# Designing a minibinder for bacterial 3-hydroxylacyl-ACP dehydratase

Target, 3-hydroxylacyl-ACP dehydratase: MEHFELQDLSQILPHRGDSILIDQIVEQRPDSILVSLIVGDSPWLCDAEGRVAPWVSMEYMAQAVAAFEGLMAAQAQQSQRPGFLVSVSGLVLPADPFQSGDRLWVSAQRKLGRPGLRVVAHYASLHRDDPRAGGALLAEGRFSVAIAQAEVKTKA

Starting binder: MKKKRRDIEIKNLRPIPPSEVTEDVPDLSNLLNQYDEDVEADVLIRVGGKWYRGTARLTVEEE

Co-folded model of the target and the binder:
């Protein structure tokens, strides 16, 4: 299962419509995901010359992490569980803006956490070209996500 | 010329409803554009279609 329709992405991401910035799932492994995207041209995203600010890298990487966690939930035959970002560390952004129309690749890998844990850490990276072919690193960071859990209840 | 390395750490993020988004707390983009030095401040970020509030620490180092 190496490619998803855009329709499938909306079923595993909390985003709606043009808030979804990733395009397709390129590859999934047990602990990682590779996605790709085309840098958009929406007025809220880019300037008049089609340039997208470097900090948008954080949104690209966060969406890859969310896609991985959504796929993990679906594969465990669980309904989508709310996930939320707890922290980002080691965040490094590129110096130059992106150009609308560029294709970028985003990798996300689970680094710390197990099923049943409250917080799961991921390493994510953004690349100019397919990282499997040696595409250059543009941005990276560690994203810690809390996954809502139903197994622990506070009751008498 | 020397390169600057910007290390960004954002901690204690909690999702908040859009009604609690306030101009009194900068978003991450504003924080990064305003400071070229070490700073720690409350920050609003929007990630994955959700608003969050947390604490950002920017460390600027030359390499």

Every structure and effect described here is computed by predicting and rating the interface, and none is measured.

## The paired strands and their neighbours

Problem: What does I8Y/L13F do in the binder's first strand and the following loop?

Solution: The mutant ranks lower than the start, which remains the working design. Binder Ile8 originally rests against target Leu91, while binder Leu13 lies across target Leu85, Val86 and Ser87 and shares a backbone hydrogen bond with Val86. With both aromatics, no reliable binding mode is predicted, perhaps because the rings are too bulky.

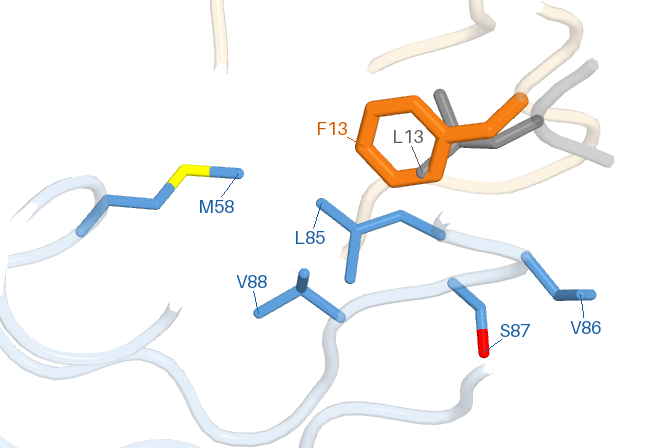
L13F beside target Met58 and Leu85 to Val88, with the old side chain gray, the new one orange and target residues blue. The close-ups each come from a single predicted structure, whose polar contacts are dashed; the discussion ignores those that don't recur across predictions.

Problem: How does V47M/G48H fare at the end of the binder's second strand?

Solution: It ranks lower and is dropped. Binder Val47 meets target Leu85, and the backbone of binder Gly48 hydrogen-bonds to target His15 and Glu59. The mutant cannot be placed with confidence. The turn may need glycine's flexibility, but the longer methionine could also be responsible.

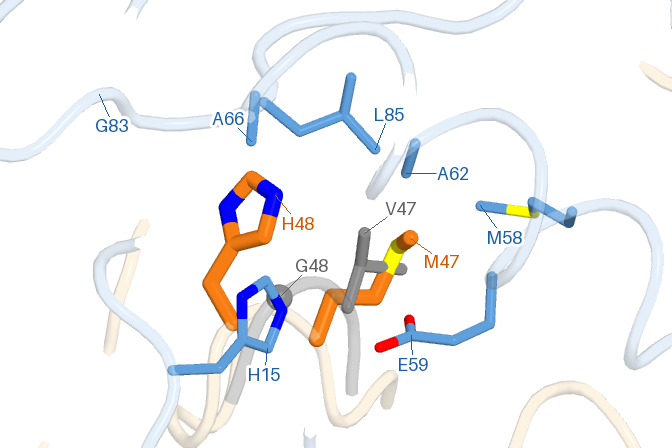
V47M/G48H with target residues including His15, Met58, Glu59 and Leu85.

Problem: What happens with L13F alone?

Solution: The replacement is predicted to be damaging, so Leu13 stays. Again no dependable complex emerges, showing that this change suffices to unsettle the prediction. A branched leucine probably fits against target Leu85 to Ser87 where a rigid ring cannot, letting the two backbones come close enough to pair.

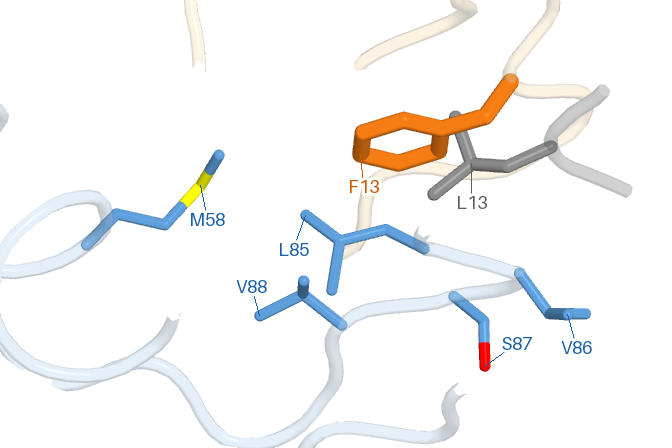
L13F with target Met58, Leu85, Val86, Ser87 and Val88.

## The third strand and the helix

Problem: Where does K11R/Y52I, in the binder's first and third strands, rank?

Solution: It ranks lower and is set aside. Binder Lys11 only grazes target Val86 and Ser87, whereas binder Tyr52 lies against target Phe84 and Leu85 and hydrogen-bonds to the latter's backbone. The mutant's placement is uncertain. Isoleucine has neither ring nor hydroxyl, a plausible cost, though Y52I is not tested alone.

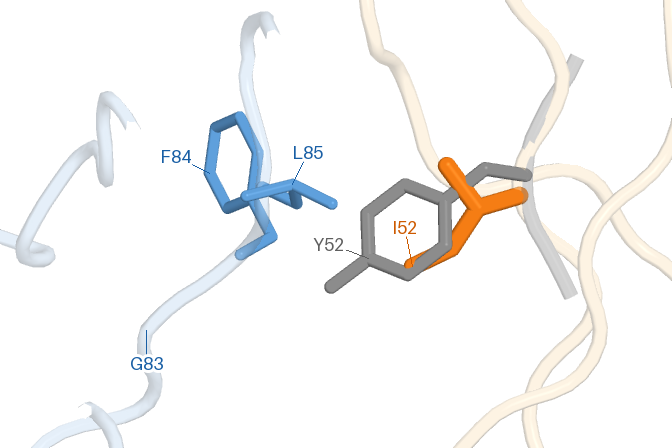
Y52I, laid onto the earlier design's pose, with target Gly83, Phe84 and Leu85.

Problem: What about K11R/K50R, in the same two strands?

Solution: This mutant ranks higher and becomes the working design. Binder Arg11 stays as peripheral as the lysine was. At binder position 50, a faint contact with target Gly83 becomes a hydrogen bond to its backbone. Arginine's reach and multiple donors may explain the gain, although the result belongs to the pair.

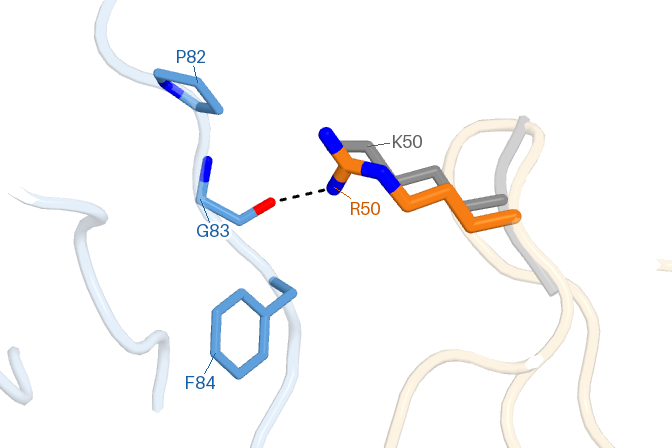
K50R with target Pro82, Gly83 and Phe84.

Problem: How does the binder respond to P15M/L28I, in its long loop and helix?

Solution: It ranks far lower, and neither replacement is kept. Binder Pro15 normally sits against target Phe84, and binder Leu28 against target Met58, but the mutant has no trustworthy docked position. Removing proline may loosen the loop, and isoleucine, which branches close to the backbone, may fit the helix poorly.

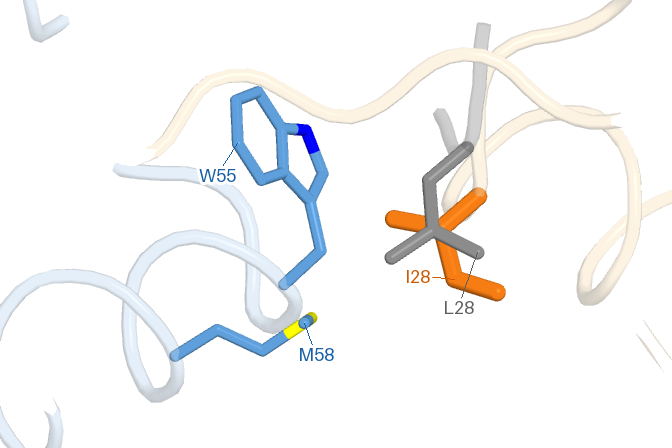
L28I with target Trp55 and Met58.

## Around the target's Gly90 loop

Problem: What is the effect of E9L/R46Y, in the binder's first and second strands?

Solution: The pair is predicted to be damaging and is discarded. Binder Leu9 touches target Ser89 as the glutamate did, and binder Tyr46, like the arginine, only brushes target Glu59. Elsewhere, binder Leu13 loses contact with target Ser87. These small shifts do not clearly explain the drop.

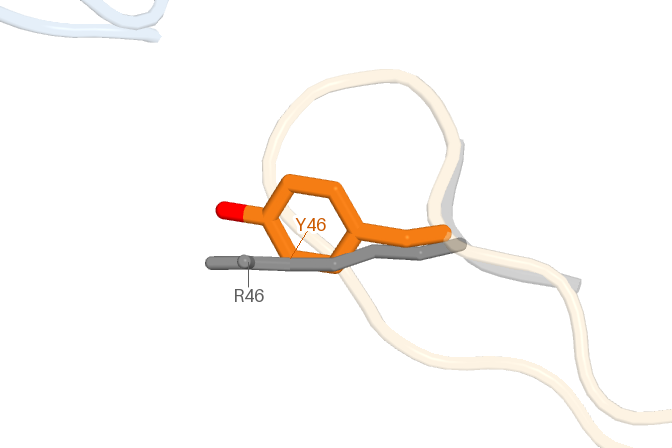
R46Y, with no target residue near enough to draw.

Problem: How does E9D, in the first strand, compare with the working design?

Solution: It ranks higher and is carried forward. Binder Asp9 keeps the contact with target Ser89 and adds a hydrogen bond to the backbone of target Gly90. The charge is unchanged, so the likely benefit is geometric: a side chain one carbon shorter seems to position the residue better against this loop.

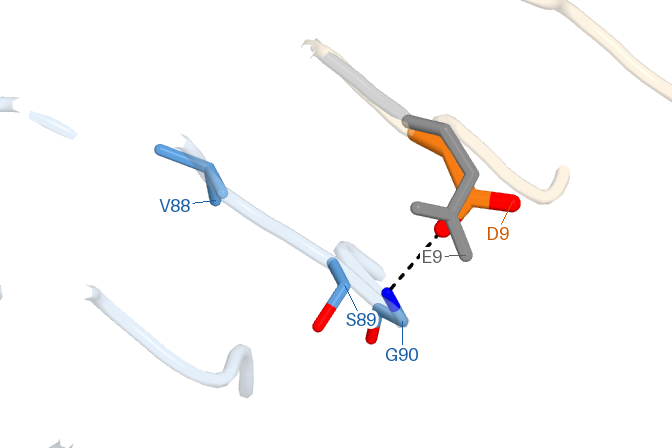
E9D with target Val88, Ser89 and Gly90.

Problem: What follows from D7I/R46F, in the first and second strands?

Solution: The mutant ranks far higher, and both replacements join the working design. Binder Asp7 hardly reaches target Leu91 and Val92, whereas Ile7 settles against target Gly90. Binder Phe46 skims target Glu59, as Arg46 did, and also target Trp55, while binder Val47 loses its contact with target Leu85. Swapping two charges for nonpolar groups may make the interface rim easier to shield from water, but their separate contributions are unknown.

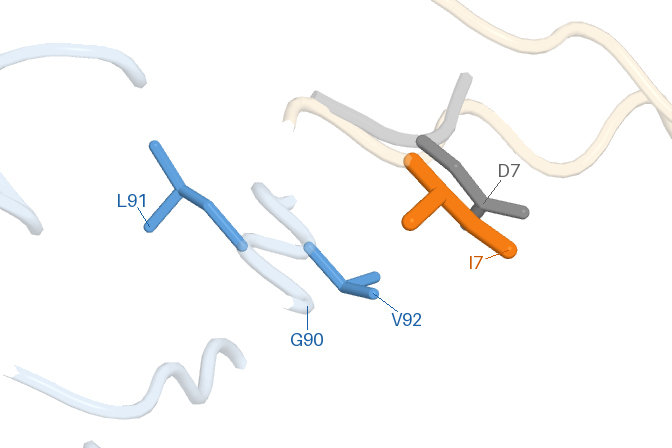
D7I with target Gly90, Leu91 and Val92.

## The N-terminal end and the Trp55 and Met58 patch

Problem: What does K3R/R6K do near the binder's N-terminus?

Solution: It is predicted to be tolerated, and the working design stands. Binder Lys3 has no consistent partner, and Arg3 just reaches target Ala95. Either side chain at binder position 6 only grazes target Leu91 and Val92. Binder Ile8 loses a contact with target Leu93 at no evident cost.

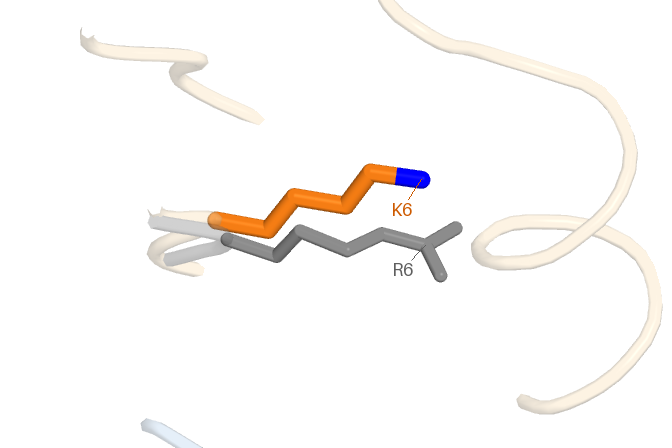
R6K, with no target residue close enough to show.

Problem: How does R5P/L28N, in the first strand and the helix, turn out?

Solution: It ranks lower and is not adopted. Binder Arg5's light touch on target Val92 disappears, as does binder Leu28's packing against target Met58. Binder Ile45, Ile8 and Arg50 also lose their respective contacts with target Met58, Leu93 and Gly83. Polar asparagine probably suits the methionine poorly, and proline may distort the strand.

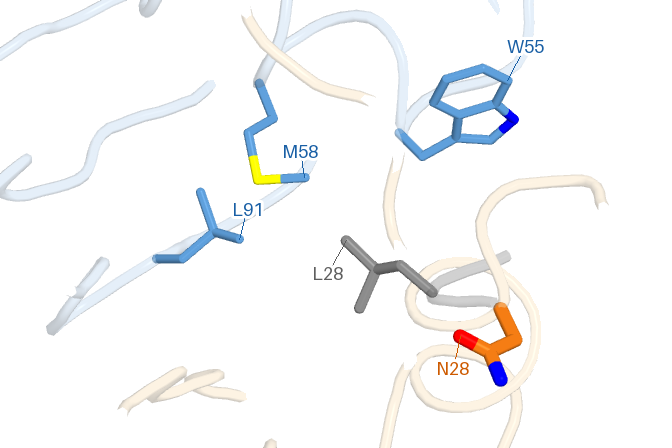
L28N with target Trp55, Met58 and Leu91.

Problem: What does K3R do by itself in the N-terminal loop?

Solution: The ranking hardly moves, so Lys3 stays. The arginine again brushes target Ala95, where lysine has no lasting contact. Binder Arg50 loses its hydrogen bond to target Gly83, which suggests that this bond is dispensable in the current design.

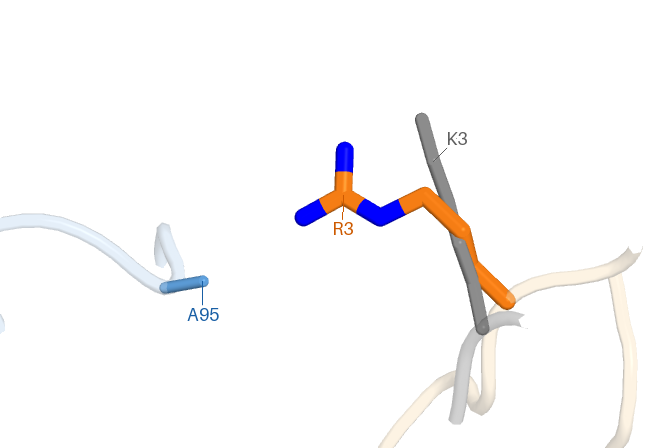
K3R with target Ala95.

Problem: Where does R11T/S29D, in the first strand and the helix, land?

Solution: It ranks about level with the working design and is not kept. Binder Thr11 is as marginal to target Val86 and Ser87 as the arginine, and binder Asp29 leans on target Trp55 as the serine does. The backbone hydrogen bond between binder Asn12 and target Val86 drops out without a clear penalty.

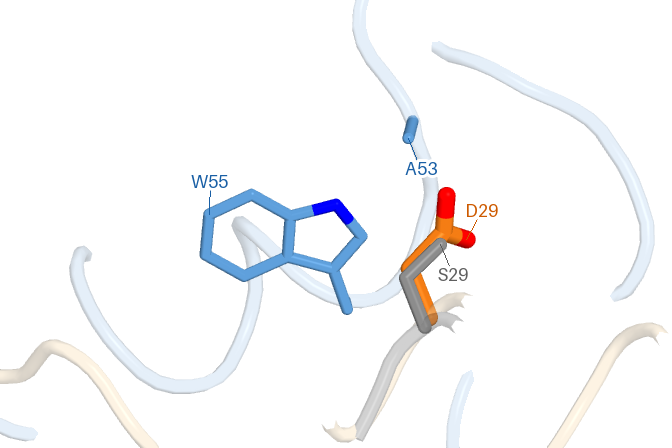
S29D with target Ala53 and Trp55.

Problem: And S29D alone?

Solution: It is predicted to be tolerated, with no gain to carry forward. Contact with target Trp55 persists, though binder Ile8 leaves target Leu93 and binder Asn12 loses its bond to target Val86. Either small polar side chain seems adequate beside the tryptophan.

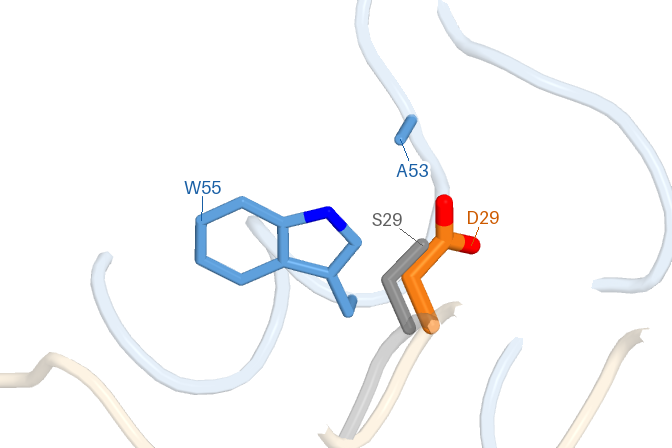
S29D beside target Ala53 and Trp55.

Problem: How does R6K, in the first strand, fare on its own?

Solution: It ranks about the same, and Arg6 remains. The lysine keeps the positive charge and skims target Leu93 as well as Leu91 and Val92. Binder Val47 gains contact with target Glu59, while binder Ile8 and Ser29 part from target Leu93 and Trp55, respectively.

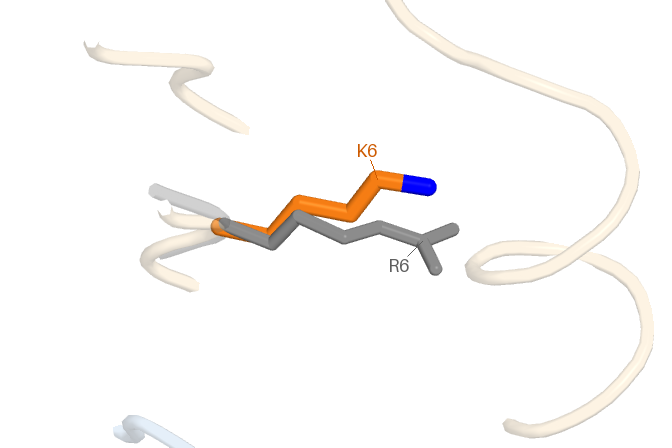
R6K, with no target residue within drawing distance.

Problem: What comes of combining the loop and helix replacements as K3R/S29D?

Solution: The combination is predicted to be tolerated, leaving the working design unchanged. Binder Arg3 picks up its faint contact with target Ala95, and binder Asp29 takes over the serine's place against target Trp55. Two individually neutral changes stay neutral together.

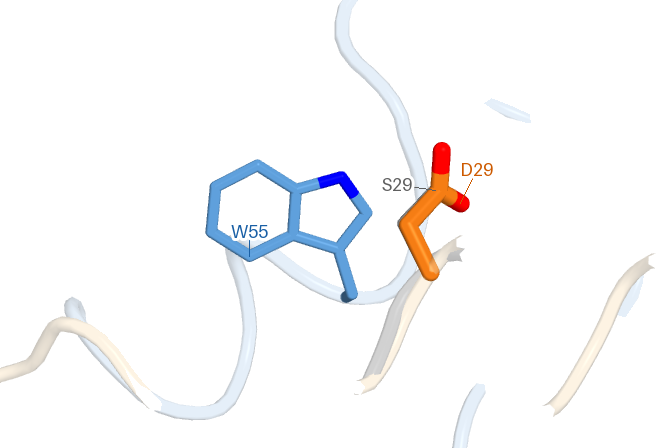
S29D with target Trp55.

## Along the first strand

Problem: How does R6K/R11T compare?

Solution: Its rank is essentially unchanged, and both arginines stay. Before and after, binder position 6 grazes target Leu91 and Val92, and position 11 grazes target Val86 and Ser87. Binder Ile8 again slips off target Leu93. Both replaced side chains probably face mostly solvent, leaving room for variation.

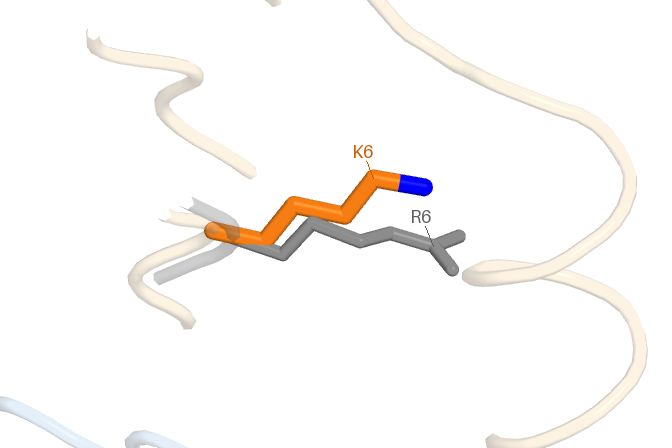
R6K, with no target residue near enough to appear.

Problem: What is the result of R5L/D9T?

Solution: The mutant ranks lower and is dropped. Binder Leu5 packs against target Val92, which the arginine scarcely reaches. Binder Thr9 retains the hydrogen bond to target Gly90 and touches target Ser89. Binder Asn12 loses its bond to target Val86, but that also happens in tolerated mutants, so the contacts leave this outcome unexplained.

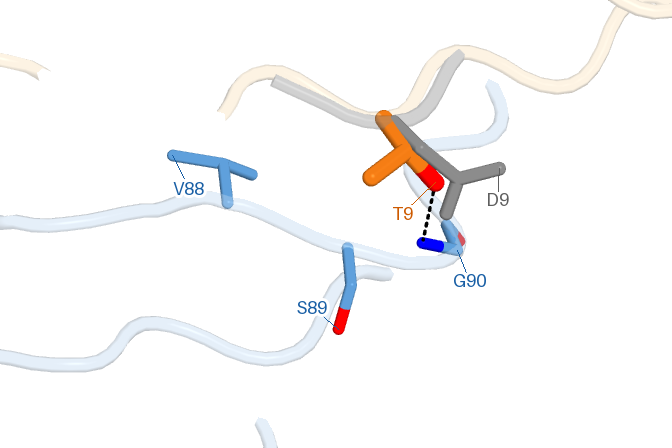
D9T with target Val88, Ser89 and Gly90.

Problem: What does R6W/I10P do to the design?

Solution: It is predicted to be severely damaging and is rejected. Binder Arg6 only brushes target Leu91 and Val92, but binder Ile10 pairs backbone to backbone with target Val88. No convincing complex is found for the mutant. Proline lacks an amide hydrogen and probably disrupts the pairing, though the bulky tryptophan may contribute.

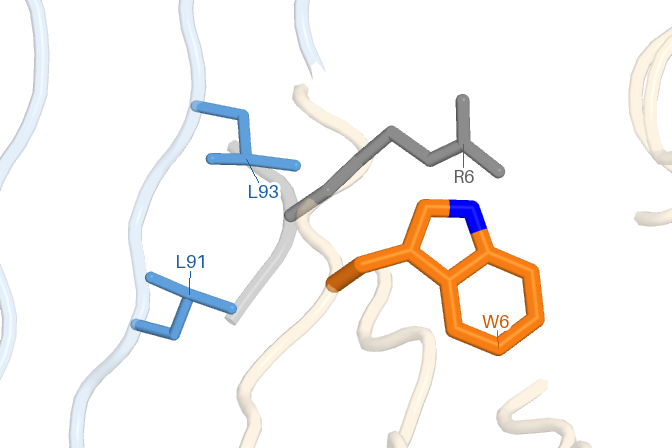
R6W, laid onto the earlier design's pose, with target Leu91 and Leu93.

## The whole interface

The best design carries D7I/E9D/K11R/R46F/K50R. It ranks far higher than the start, and its interface is predicted with confidence.

Final binder: MKKKRRIIDIRNLRPIPPSEVTEDVPDLSNLLNQYDEDVEADVLIFVGGRWYRGTARLTVEEE

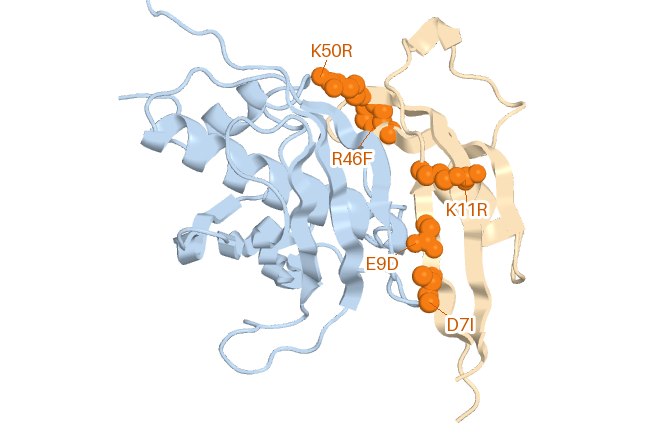
The final complex, with the target pale blue, the binder pale orange and side chains that differ from the start as orange spheres.

The predictions favor a binder that pairs its backbone with the target's Val86 to Leu91 stretch. Binder Ile8 bonds to target Leu91, binder Ile10 to target Val88, and binder Asn12 and Leu13 to target Val86. Beside this pairing, they favor leucine over phenylalanine at binder position 13 and aspartate over glutamate at 9, each shown by a single replacement.

Nonpolar packing surrounds the strands. Binder Leu28, Ile45 and Val47 cover target Met58, while binder Pro15 and Tyr52 meet target Phe84. Binder Gly48, Arg50 and Tyr52 add hydrogen bonds to target Glu59, Gly83 and Leu85, respectively. In the binder, hydrophobic Ile7 and Phe46 are favored as a pair, as are Arg11 and Arg50, while positions 3, 6, 11 and 29 accept the polar alternatives tried.

On the less certain evidence of double mutants, the predictions favor keeping proline out of the binder's first strand, avoiding a polar residue at 28 or extra bulk at 47 and 48, and retaining the rings of Pro15 and Tyr52.